Engineer: The target is a four helix bundle protein from unclassified Candidatus Omnitrophota: MPIYPDRRGFFKKTRFSVKKPIRSFRDLEVYQRTARLATEIYSKIMPVLEGKNCPVKDKLTEIALFIPSSIAVAHSRRFEGKEELKIMEEILEACNKAVVYLEQIRDIFAQELDRVLCEDLIKRYIYARRKIFNLYKAWLRFGQEHALNK

The starting nanobody, numbered sequentially along its chain, is: QVQLQESGGGLVQPGGSLRLSCAASGFTSSIAAMGWFRQAPGKEREFVAASLSLLGSTNYADSVKGRFTISTDNAKNTVYLQMNSLNSGDTAVYYCAAAVLRGESDDDPKFEFYWGQGTQVTVSS

Analyst: Every structure and binding outcome here is computed, not measured.

Engineer: The first variant makes S53→Q and S57→D in the binder's CDR2. S53 grazes target L135, while S57 rests against R78 and W139 and hydrogen-bonds to E84. What happens?

Analyst: Predicted affinity decreases, and no reliable pose emerges. An aspartate may be repelled by target E84, but either swap could be responsible.

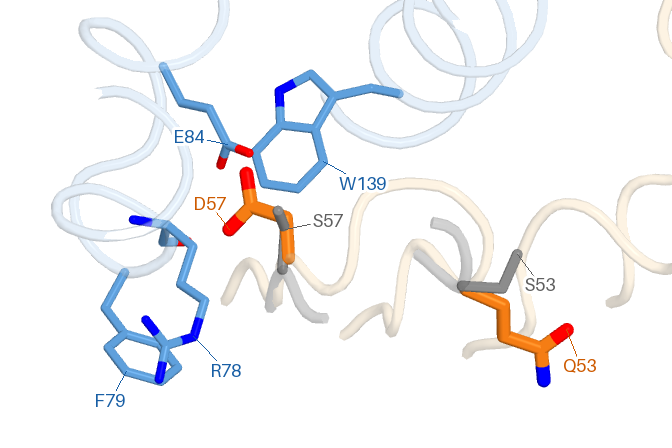
S57→D and S53→Q overlaid on the earlier pose near R78, E84 and W139, with old side chains gray, new ones orange and target residues blue. Only one of the repeated predictions is pictured each time, with dashes for its possible hydrogen bonds; some don't hold up in repeat predictions, and the text doesn't count them.

Engineer: What about E104→D in CDR3? The glutamate touches target R130 and forms a salt bridge with K131.

Analyst: It is a poorer predicted binder, with no dependable placement. The charge is unchanged, so the shorter side chain may fit less well.

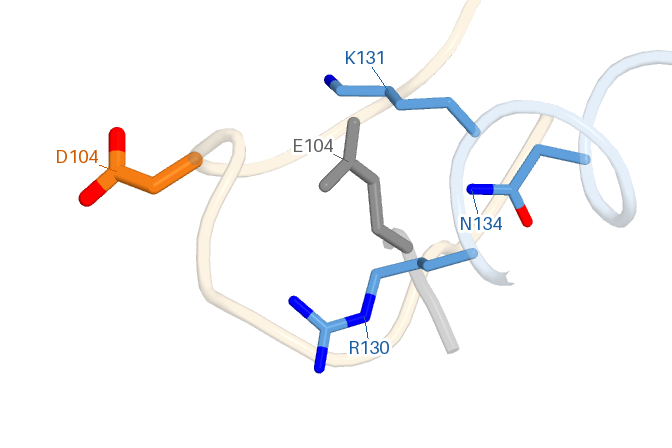
E104→D overlaid on the earlier pose, beside target R130, K131 and N134.

Engineer: And S57→A with E104→Y, replacing the binder's partners for target E84 and K131?

Analyst: Predicted affinity falls and the pose is uncertain. Neither new side chain can make the original polar interaction, though their effects can't be separated.

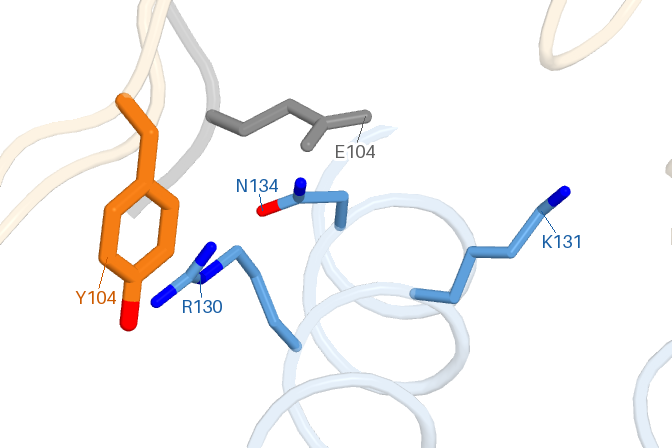
E104→Y beside target R130, K131 and N134.

Engineer: Next come L55→F in CDR2 and F113→Y in CDR3. L55 contacts target E84 and M88, with a backbone hydrogen bond to H75. F113 lies against R141 and F142.

Analyst: This is a better predicted binder and becomes the running best. The pose shifts, with F55 meeting target L28, A74, E84 and M88, and Y113 meeting N149. The larger ring at 55 plausibly fills a mostly hydrophobic pocket, but neither swap can take sole credit.

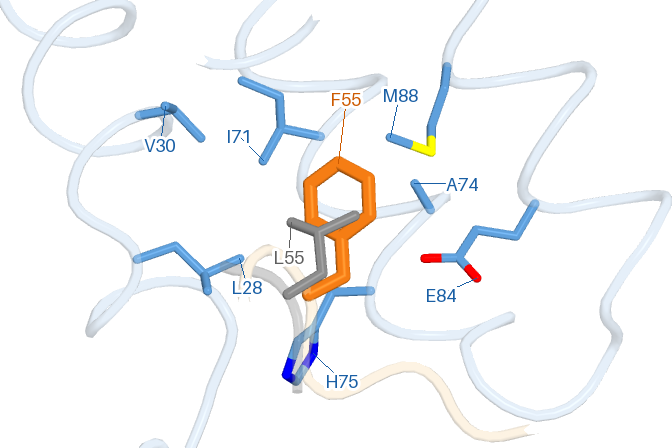
L55→F among target L28, V30, A74, H75, E84 and M88.

Engineer: How does F111→L fare in CDR3? That ring sits on target K137, A138 and R141.

Analyst: Predicted affinity decreases. Leucine touches N134, K137 and A138 in a shifted pose. Some neighbors gain contacts, but binder D106 loses its salt bridge to target R130. The ring probably supports the loop better by covering the long lysine and arginine side chains.

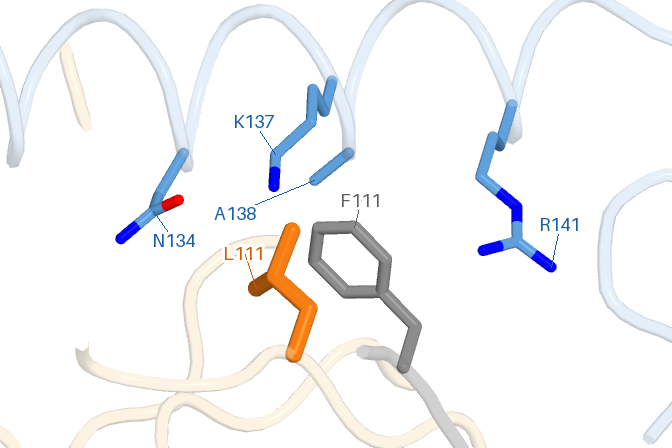
F111→L against target N134, K137, A138 and R141.

Engineer: What does S57→F do? The serine still touches target R78 and W139 and hydrogen-bonds to E84.

Analyst: Predicted affinity increases, and the running best takes on F57. The ring keeps all three neighbors and adds A74 and M88. As the pose shifts, binder F47 reaches target Q144 and E145, and N59 bonds to the G143 backbone, while F55 and T58 give up some contacts. Burying more nonpolar surface apparently outweighs the serine's hydrogen bond.

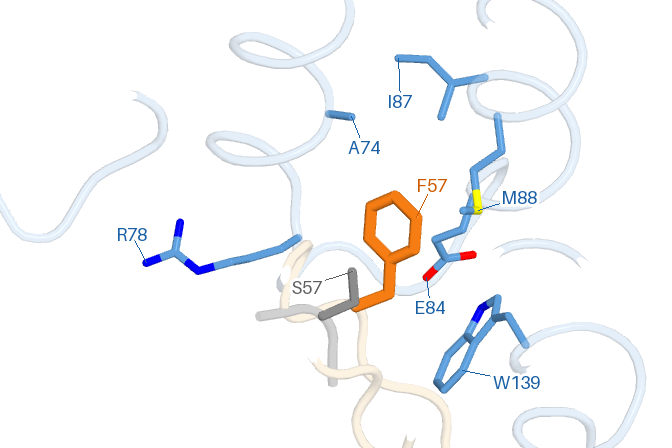
S57→F among target A74, R78, E84, M88 and W139.

Engineer: Then there is L54→D in CDR2, where leucine contacts target V30 and L135.

Analyst: The variant is a better predicted binder, so D54 joins the running best. It keeps both contacts, adds L28 and hydrogen-bonds to the backbone of E29. Binder F55 also reaches target I91, and A61 and D62 engage E145. The new bond may anchor the loop enough to offset the nearby negative charge of E29.

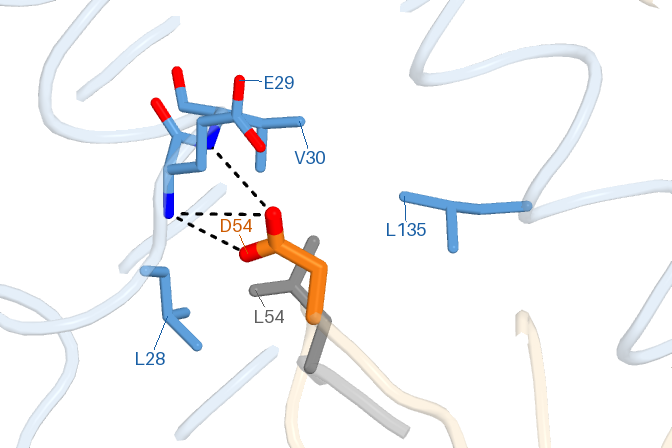
L54→D beside target L28, E29, V30 and L135.

Engineer: What about E104→Q, at the residue that touches target R130 and pairs with K131?

Analyst: Predicted affinity is essentially unchanged, and the running best keeps E104. Glutamine only brushes R130, so the salt bridge seems dispensable here. Length may matter more than charge, although the aspartate result comes from an earlier design.

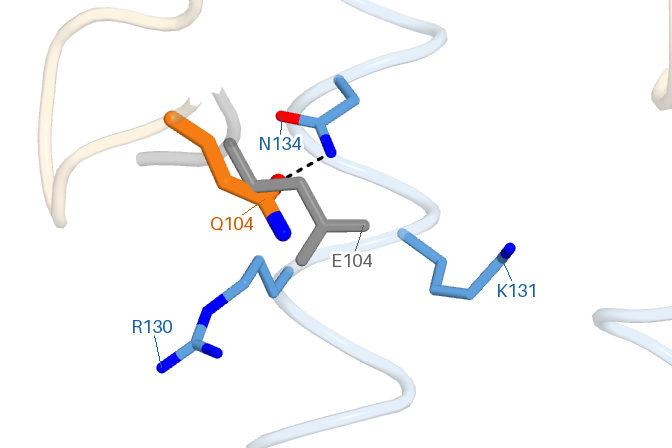
E104→Q near target R130, K131 and N134.

Engineer: Take F57→E with D106→M. F57 spans target A74, R78, E84, M88 and W139, and D106, in CDR3, forms a salt bridge with R130.

Analyst: Predicted affinity drops sharply, leaving no trustworthy pose. Losing the ring, placing an acid near target E84 and removing the salt bridge could all contribute.

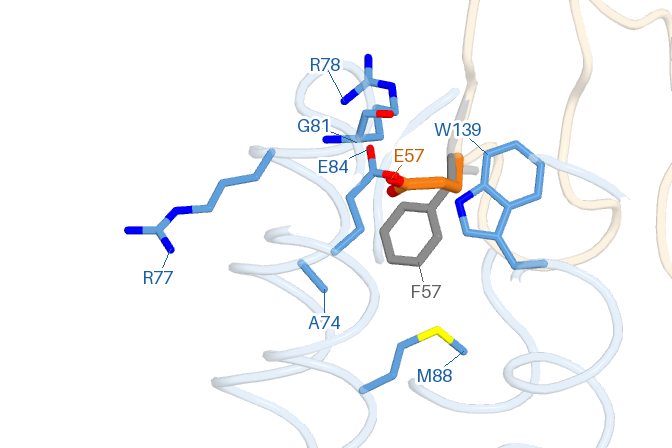
F57→E overlaid on the earlier pose, near target R78, E84, M88 and W139.

Engineer: And G35→S with D106→Q? G35, in CDR1, makes only faint contact with target F142, while D106 pairs with R130.

Analyst: That is a much poorer predicted binder, without a reliable pose. Serine might crowd F142, and glutamine lacks the charge for R130, but the share of each is unknown.

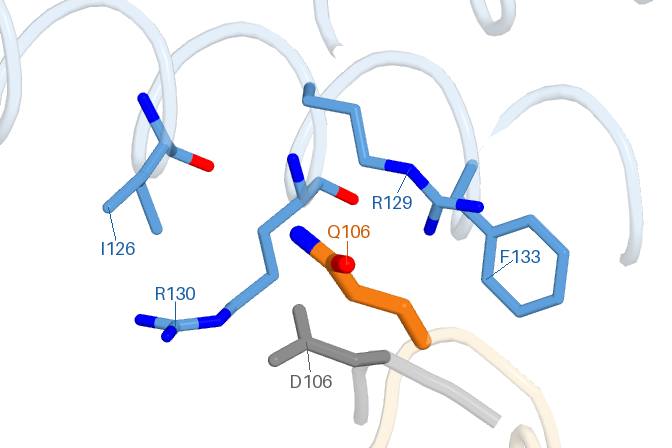
D106→Q overlaid on the earlier pose, near target R129, R130 and F133.

Engineer: What follows from F57→S alone, exchanging the ring between target M88, R78 and W139 for the original serine?

Analyst: A large decrease in predicted affinity. Serine bonds to E84 and touches W139, but no longer covers A74, R78 or M88. Binder F47 and D54 also lose contacts. This supports the idea that the ring holds the surrounding interface in place.

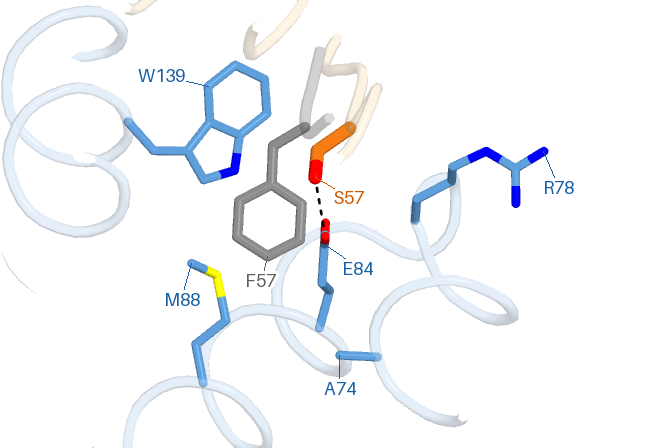
F57→S among target A74, R78, E84, M88 and W139.

Engineer: Consider F55→D. By now the ring contacts target V30, I71, A74, M88, I91, I132 and L135, and its backbone bonds to H75.

Analyst: The variant is a far poorer predicted binder, and its placement is unresolved. Burying a charge in such a hydrophobic pocket is probably costly. Unlike neighboring 54, this position seems to need a nonpolar side chain.

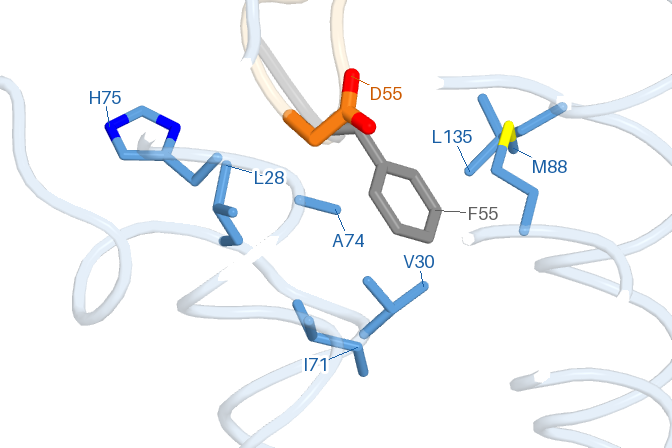
F55→D overlaid on the earlier pose, among target V30, I71, A74, M88 and L135.

Engineer: How about D54→S with F57→P? D54 bonds to the target's E29 backbone beside L28, V30 and L135, and F57 fills the space by M88 and W139.

Analyst: Predicted affinity decreases steeply, with no credible pose. Proline removes the ring and may distort CDR2. That alone could suffice, so the variant says little about serine at 54.

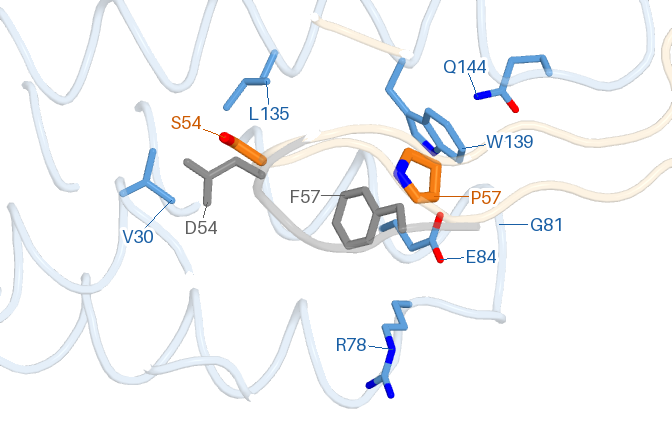
F57→P and D54→S overlaid on the earlier pose, near target V30, R78, E84, L135 and W139.

Engineer: Now D108→G and Y113→F, both in CDR3. D108 forms a salt bridge with target R141, and Y113 rests on F142 and L148.

Analyst: Together they make a poorer predicted binder. F113 keeps both contacts, whereas G108 merely skims F133. Binder F47 parts from target G143 and Q144, and T58 loses its backbone bond to R78. The missing salt bridge or a looser loop is a plausible cause, but neither swap is isolated.

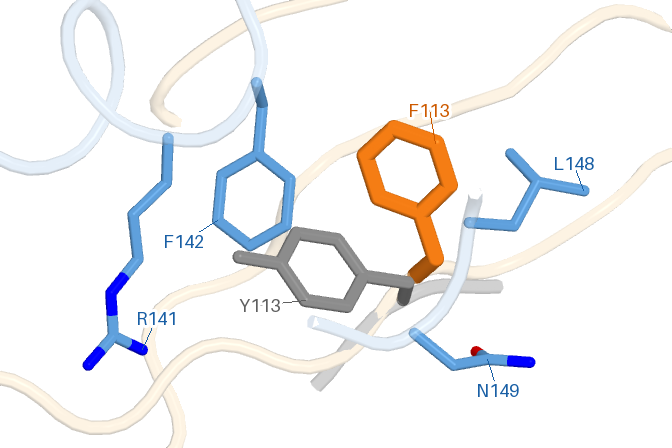
Y113→F near target R141, F142, L148 and N149.

Engineer: What happens with F57→V, in the site lined by target A74, R78, E84, M88 and W139?

Analyst: Predicted affinity falls a long way, and no convincing pose forms. Being hydrophobic is apparently not enough, as short, branched valine probably can't span the site.

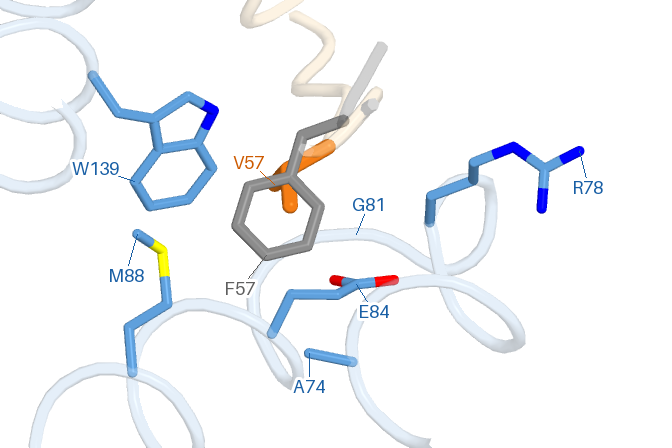
F57→V among target A74, R78, E84, M88 and W139.

Engineer: And D106→Y by itself, at the partner of target R130?

Analyst: Predicted affinity decreases. Tyrosine lies against target R129 and hydrogen-bonds to it and N96, but the salt bridge is gone, and binder A61 and D62 let go of E145. The new bonds evidently don't compensate, which suggests an acid suits this basic patch.

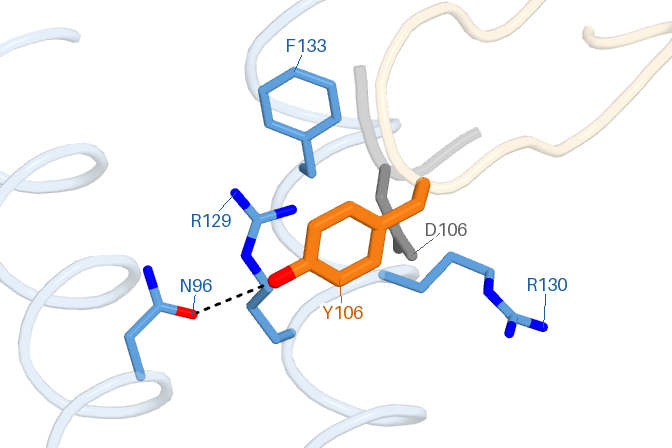
D106→Y near target N96, R129, R130 and F133.

Engineer: Which design is best overall?

Analyst: The one carrying L54→D, L55→F, S57→F and F113→Y. It is a far better predicted binder than the start, with a confidently modelled interface: QVQLQESGGGLVQPGGSLRLSCAASGFTSSIAAMGWFRQAPGKEREFVAASLSDFGFTNYADSVKGRFTISTDNAKNTVYLQMNSLNSGDTAVYYCAAAVLRGESDDDPKFEYYWGQGTQVTVSS

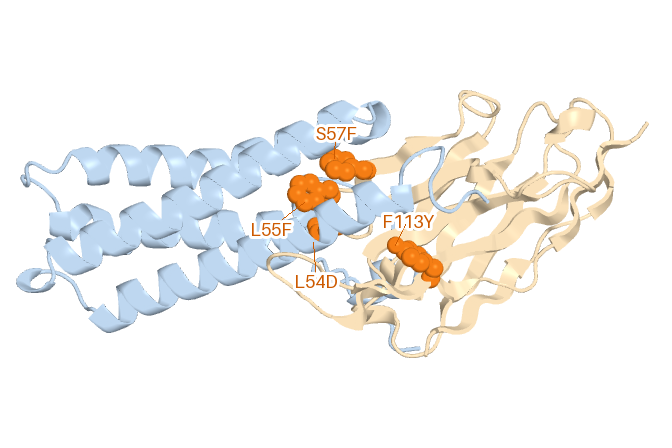
The final complex, with the target pale blue, the binder pale orange and the changed side chains as orange spheres.

Engineer: So what does this target want from a binder?

Analyst: The predictions favor large nonpolar rings in CDR2: F55 in the target pocket around V30, I71, M88 and L135, and F57 between R78, M88 and W139. Beside them, D54 suits the E29 backbone.

In CDR3, they favor F111 over target K137 and R141, an aromatic at 113 against F142 and L148, and acids at 106 and, less certainly, 108, facing R130 and R141. Position 104 accepts glutamate or glutamine.

They argue against a charge at 55, small or acidic side chains at 57, aspartate at 104, leucine at 111 and giving up the acid at 106.